# Mutating a minibinder against a Capnocytophaga NTF2 fold protein

The target was the NTF2 fold domain-containing protein from Capnocytophaga.

Target sequence: MKKNANKHKKELARIADERLFLGKEYAESILKEVLTKNKTHNLLSRDEFQIIPDEKILLEVIEPILFKHYPKSVIEEQKPYEIHDFEQYFVVNGTLPMGIRGGTFEIIVRKKDAQILKLSHSR

Starting binder: MTEEEYYEYFSQMPEEELREALKRAYPGAHAEEMDKEQLAIFLAAAYSDEENNKEAYEAIKEFLEERNQ

Here is the predicted structure of the unmutated complex.
Amino acid sequence: MKKNANKHKKELARIADERLFLGKEYAESILKEVLTKNKTHNLLSRDEFQIIPDEKILLEVIEPILFKHYPKSVIEEQKPYEIHDFEQYFVVNGTLPMGIRGGTFEIIVRKKDAQILKLSHSR
Amino acid sequence: MTEEEYYEYFSQMPEEELREALKRAYPGAHAEEMDKEQLAIFLAAAYSDEENNKEAYEAIKEFLEERNQ
């Protein structure tokens, strides 16, 4: 029975154009498992794994966030960004031309899990 | 209108109205900590570029329509 059930399931999975949606109840169960048990089969459990290991992915992550919370042209006029790599963190701030009034954004991101520790824009 | 013309327009409004408009446009921003000039800059930047700031633009538009009634 088990061998025949597995083969049958594989054949159904080959049916074209149909997707196996696992559903909201499945999604809820794996969320609860993570929140209570901090589980196996999680790349974040590997000591050397980092979600944001370099500047390229850093920018791809933070710019959509910045553009959601600040006008896009305000952020884009602060390029080039100043990016500082502190082993486990990136610290990023916008820049302005010398002599220009205004503030800049600041964002601090933990490389391991992409946690945002600070998001602000000065005066 | 240009971004600079919008800045001049917003700069003529009371600071509290600018702050309310910004809170609607960017609810997560620290509008309470911004001075009047920064409020006007952000509103002008958002309102002059609907395509890149759609949600903020619509919020500012609604605020201005309410203000003019």

Every structure and binding outcome here was computed rather than measured.

## Helix 3 and its neighbouring loops

The first mutant binder carried threonine in place of Ala29, Gln38 and Asn52, and phenylalanine in place of Glu33. Between it and the starting design, neither was predicted to be the better binder. Gln38, on helix 3, had hydrogen-bonded to target His121 and the backbone of target Ser122. The shorter threonine lost both bonds but still lay against target Arg123, suggesting that they were dispensable. The starting design remained the running best.

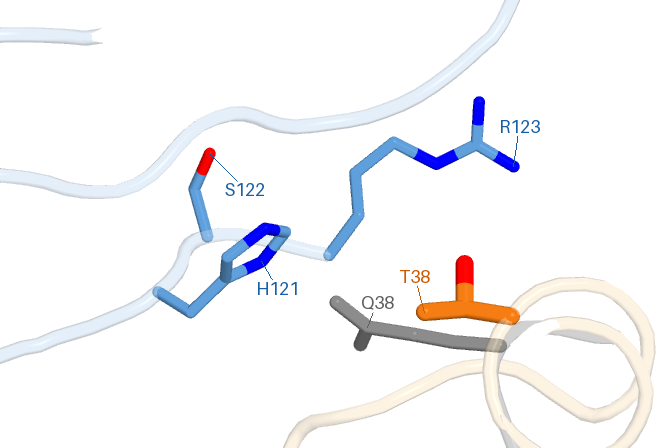
Threonine (orange) in place of binder Gln38 (gray), with target His121, Ser122 and Arg123 in blue. Throughout, dashed lines are the polar contacts of just the one model drawn; the text goes by what most predictions agree on, which may be fewer bonds.

With alanine in place of Glu3, leucine in place of Tyr26, arginine in place of Glu33 and lysine in place of Glu55, predicted affinity was far lower. The mutant could not be placed reliably on the target. Tyr26 had covered target Lys68, His69, Tyr70 and Pro71, and Glu55 had formed a salt bridge with that lysine. Removing the ring and reversing the charge were both plausible causes.

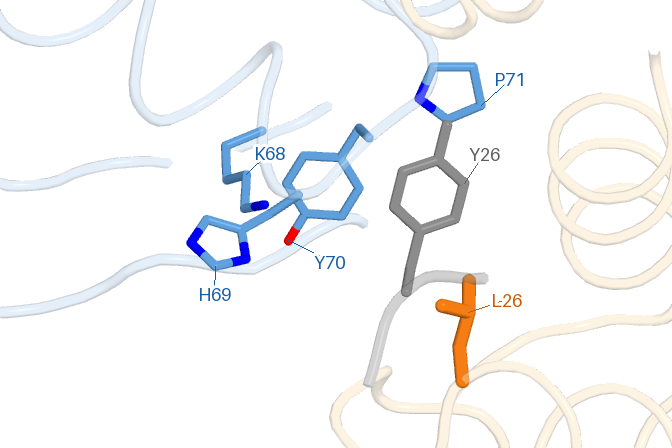
Leucine in place of Tyr26, laid onto the earlier pose beside target Lys68, His69, Tyr70 and Pro71.

The complex bearing aspartate in place of Glu33, proline in place of Asp35, isoleucine in place of Glu37 and leucine in place of Phe42 was predicted to be looser than with the running best. Its arrangement was uncertain. Asp35 and Glu37 had paired with target Arg123 and Arg101, respectively, while Phe42 had nestled among target Tyr70, Pro71, Val74 and His121. Losing two acids and shrinking that hydrophobic side chain may each have contributed.

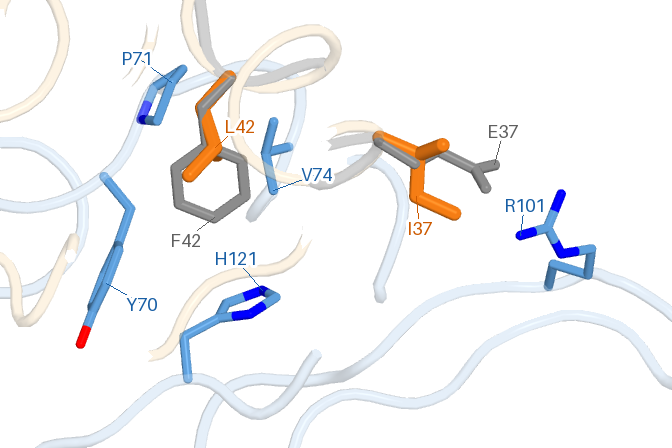
Leucine in place of Phe42 and isoleucine in place of Glu37, overlaid on the earlier pose near target Pro71, Val74, Arg101 and His121.

Lysine in place of Glu3 and Glu37, arginine in place of Asp35 and alanine in place of Phe42 together worsened predicted binding. No dependable binding mode emerged. Positive charges now stood where acids had met target arginines, and alanine could hardly fill the space left by a phenyl ring. Those costs probably outweighed any relief of the repulsion between binder Glu3 and target Glu77.

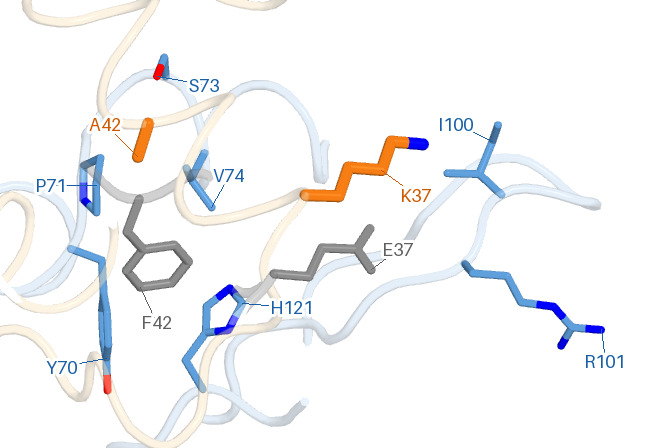
Alanine in place of Phe42 and lysine in place of Glu37, with target Pro71, Val74, Arg101 and His121.

## Around target Pro71

A mutant with asparagine in place of Ala29, glutamine in place of Glu37, phenylalanine in place of Ala46 and tryptophan in place of Asn52 was predicted to underperform the running best by a wide margin. Ala46 had sat against target Pro71, and Asn52 against target Lys72. Large rings may have crowded this target loop, though without a trustworthy model their effect could not be separated from the loss of Glu37's charge.

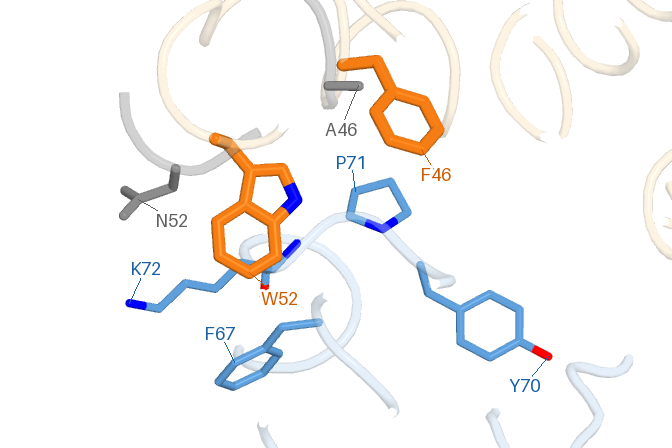
Tryptophan in place of Asn52 and phenylalanine in place of Ala46, with target Phe67, Tyr70, Pro71 and Lys72.

For alanine in place of Glu3 and proline in place of Ala46, predicted binding deteriorated, and the binder's position became uncertain. Removing an acid near target Glu77 should have been electrostatically harmless, so proline was the stronger suspect. It lacks the amide hydrogen that a helix needs and may have distorted helix 3 just where it met target Pro71.

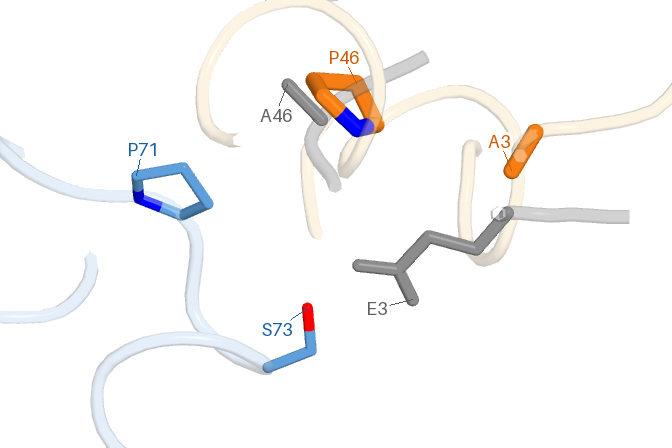
Proline in place of Ala46 and alanine in place of Glu3, with target Pro71 and Ser73.

Against a mutant with lysine in place of Glu3, aspartate in place of Glu37, asparagine in place of Gln38 and valine in place of Ala45, the running best was the better predicted binder. The mutant did not dock convincingly. Ala45 had also touched target Pro71, where branched valine might have fitted poorly. The shorter residues at 37 and 38 might also have fallen short of their polar partners.

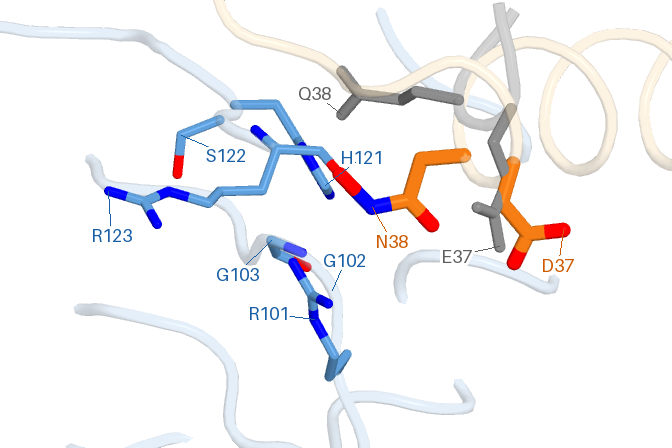
Asparagine in place of Gln38 and aspartate in place of Glu37, with target Arg101, His121, Ser122 and Arg123.

## The edges of the interface

Once aspartate was in place of both Glu33 and Glu37, predicted affinity was about the same. Glu33 had only grazed target Arg123, whereas Glu37 had formed a salt bridge with target Arg101. Neither aspartate kept a consistent contact, so that bridge apparently contributed little. This also made Asp37 a less likely cause of the previous mutant's decline.

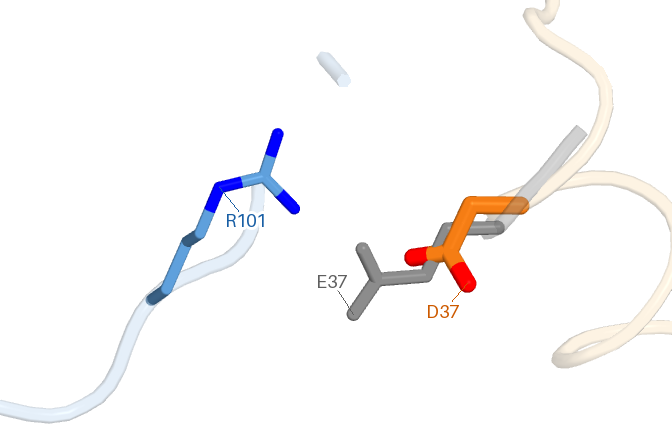
Aspartate in place of Glu37, with target Arg101.

The complex bearing threonine in place of Tyr26, glutamine in place of Ala29, aspartate in place of Glu37 and proline in place of Glu55 was expected to be far looser. Its geometry was unresolved. Since Asp37 had just been tolerated, suspicion fell on the others. Threonine could not match the tyrosine's broad surface, and proline removed the partner of target Lys68 while possibly disturbing the binder's helix 4.

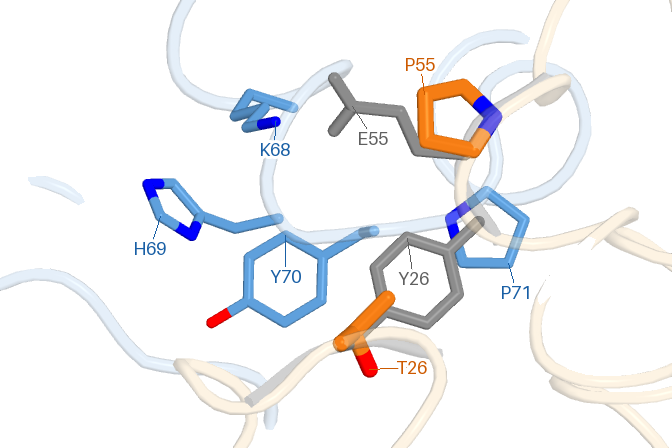
Threonine in place of Tyr26 and proline in place of Glu55, set on the earlier pose beside target Lys68, His69, Tyr70 and Pro71.

Leucine in place of Ala29, methionine in place of Ala46, tryptophan in place of Asn52 and valine in place of Asn53 sharply worsened predicted binding. No credible complex was obtained. Asn53 had hydrogen-bonded to the backbone of target Lys72, something a valine side chain cannot do. The added bulk at 46 and 52 may again have crowded the same target loop.

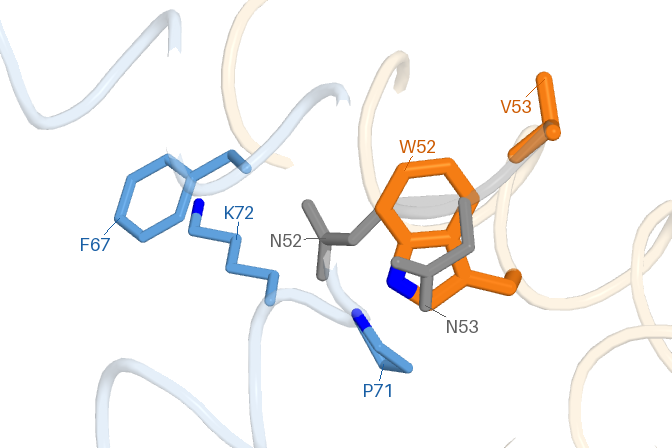
Tryptophan in place of Asn52 and valine in place of Asn53, superposed on the earlier pose near target Phe67, Pro71 and Lys72.

The mutant with tyrosine in place of Glu33 and histidine in place of Asp35 was predicted to perform like the running best. Tyr33, like the glutamate, merely brushed target Arg123. His35 gave up the salt bridge to that arginine but rested against it, so the ring may have compensated for the lost charge. The starting design was still the running best.

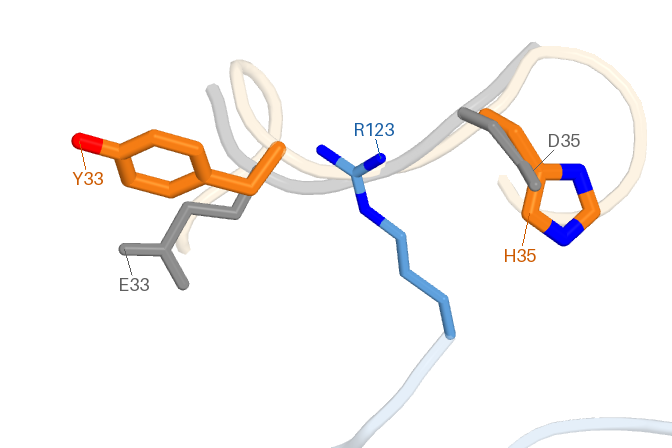
Histidine in place of Asp35 and tyrosine in place of Glu33, with target Arg123.

## Target Arg123 and Lys72

For tyrosine in place of Met34 and threonine in place of Gln38, predicted binding improved. Met34, in the loop before helix 3, had made no lasting contact, whereas Tyr34 lay against target His121 and Arg123. Aromatic rings pair well with both histidine and arginine. Thr38 gave up the glutamine's hydrogen bonds but made one to the backbone of target Arg123, and binder Glu37 now paired with that arginine too.

Thr38 had brought no net gain in the first mutant, which pointed toward the tyrosine or the combination, although Tyr34 was never tested alone. Both mutations were carried forward in the new running best.

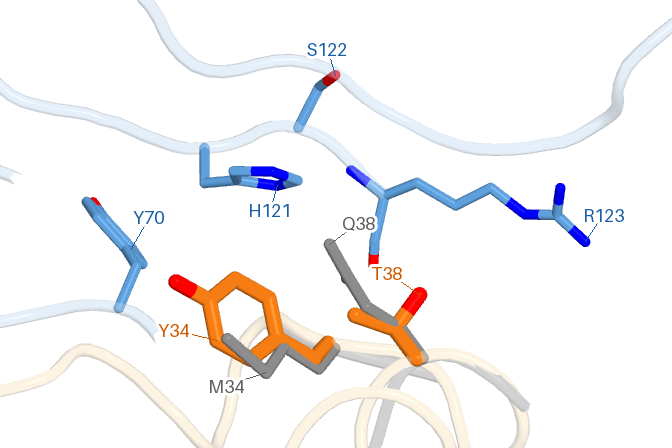
Threonine in place of Gln38 and tyrosine in place of Met34, with target Tyr70, His121, Ser122 and Arg123.

Compared with a mutant carrying glutamine in place of Glu37 and Asn53, tryptophan in place of Ile41 and lysine in place of Glu55, the running best was by far the better predicted binder. The mutant had no well-defined position. Ile41 had only skimmed target Val74, but that need not have meant room for an indole ring. The mutations also removed the acids facing target Arg123 and Lys68, leaving several possible causes.

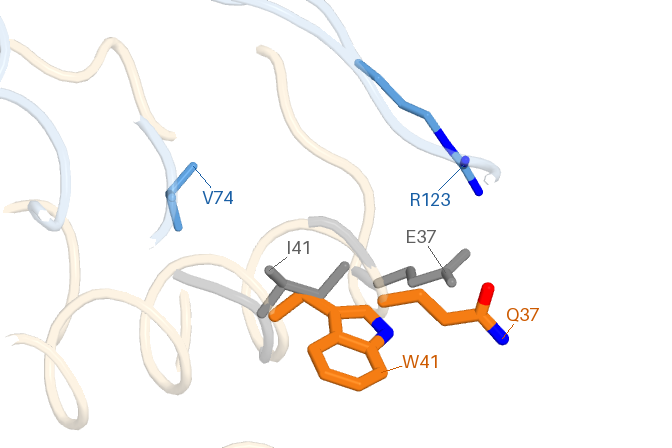
Tryptophan in place of Ile41 and glutamine in place of Glu37, laid onto the earlier pose near target Val74 and Arg123.

With asparagine in place of Thr2 and Glu3, glycine in place of His30 and aspartate in place of Asn52, predicted affinity was far higher. Asp52, nearly the same shape as asparagine, kept the packing against target Lys72 and added a salt bridge to it. Asn3 removed the like charge near target Glu77.

Residues 2 and 30 had no steady target contact before or after, but binder Ala29 now settled against target His69, perhaps because the adjacent glycine let the loop adjust. No mutation was isolated, so the credit belonged to the set. All four were carried forward in the new running best.

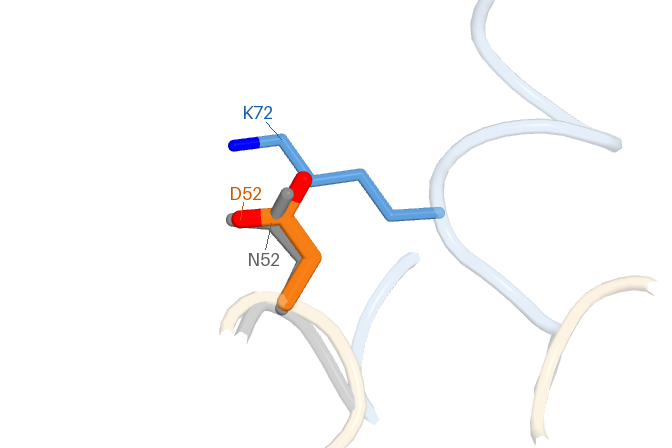
Aspartate in place of Asn52, with target Lys72.

The complex bearing histidine in place of Tyr26, tyrosine in place of Asp35, aspartate in place of Glu37 and glycine in place of Asp52 was predicted to be much looser. It could not be modelled with confidence. The acids at 35 and 52 had paired with target Arg123 and Lys72, and both were gone. The smaller ring at 26 may also have covered less of the target between Lys68 and Pro71.

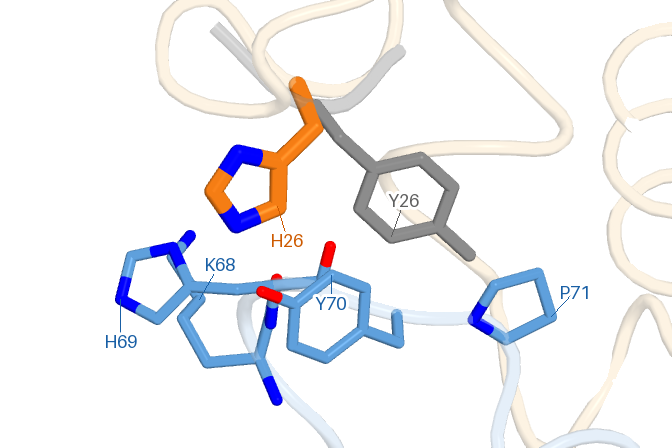
Histidine in place of Tyr26, overlaid on the earlier pose beside target Lys68, His69, Tyr70 and Pro71.

## The face of helix 3

Tyrosine in place of Phe42 and glutamate in place of Asp52 greatly worsened predicted binding. Glu52 kept the salt bridge to target Lys72, while Tyr42 still touched target Pro71 and Val74 and now hydrogen-bonded to target His121. However, binder Tyr34 lost its packing on that histidine, and binder Asp35 lost a backbone-to-backbone hydrogen bond with target Arg123. The added hydroxyl may have displaced these neighbouring contacts, though the longer acid could not be ruled out.

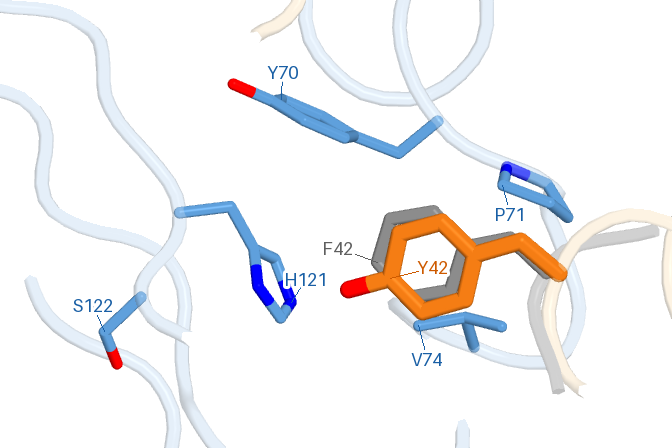
Tyrosine in place of Phe42, with target Tyr70, Pro71, Val74, His121 and Ser122.

The mutant with lysine in place of Glu33 and glutamate in place of Phe42 was predicted to fall far below the running best, with no reliable docking. Position 33 was peripheral and had tolerated several side chains. The likelier cause was putting a carboxylate, which is costly to bury, where the phenyl ring had met target Pro71, Val74 and His121.

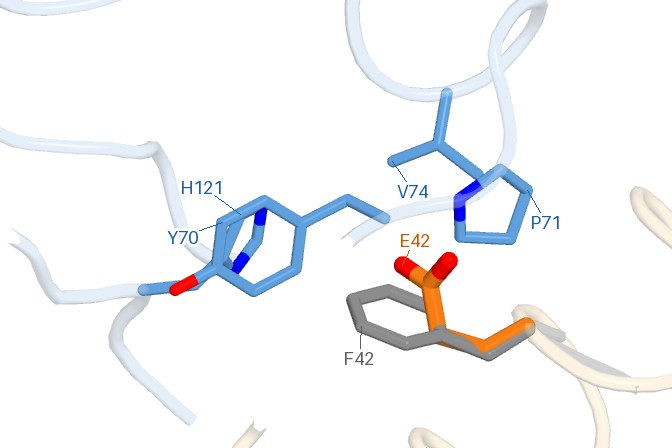
Glutamate in place of Phe42, set on the earlier pose near target Tyr70, Pro71, Val74 and His121.

For tryptophan in place of Ala46 and tyrosine in place of Asn53, predicted binding deteriorated severely. Trp46 still touched target Pro71, and Tyr53 hydrogen-bonded to the backbone of target Phe67, Tyr70 and Lys72, where asparagine had bonded only to the last. Yet binder Tyr26 lost its hold on target Tyr70 and Pro71, and binder Ala29 slipped from target His69. The large rings seemed to have made their contacts at the expense of that binder loop.

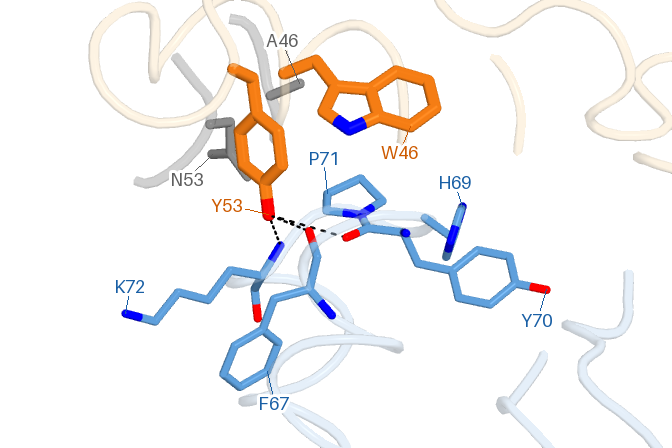
Tyrosine in place of Asn53 and tryptophan in place of Ala46, with target Phe67, His69, Tyr70, Pro71 and Lys72.

## The whole interface

The best design overall carried Asn2, Asn3, Gly30, Tyr34, Thr38 and Asp52. Its interface was modelled with confidence, and it was predicted to bind far better than the starting design.

Final binder: MNNEEYYEYFSQMPEEELREALKRAYPGAGAEEYDKETLAIFLAAAYSDEEDNKEAYEAIKEFLEERNQ

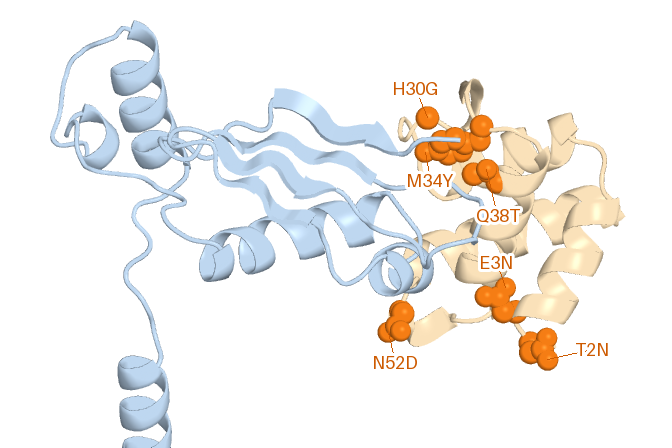
The whole final complex, with the target pale blue, the binder pale orange and side chains that differ from the start as orange spheres.

The predictions favored a close fit around target Pro71, with binder Tyr26 spanning target residues 68 to 71, an unadorned phenyl ring at 42, and small alanines at 45 and 46. On one flank, they favored binder Tyr34 against target His121 and Arg123, with Thr38 bonding to the arginine's backbone. On the other, they favored binder Asp52 and Glu55 opposite target Lys72 and Lys68, with the compact, polar Asn53 bonding to the target backbone. Acids at binder 35 and 37 complemented target Arg123, although both positions allowed some change in the starting design, and 33 was permissive.

They disfavored mutants that shrank Tyr26, replaced Phe42, put bulk or proline at 45 or 46, or set positive charges opposite the target's basic residues. Because mutations came in groups, these preferences remained inferences. An added hydrogen bond was also no guarantee of better predicted binding when established packing was lost alongside it.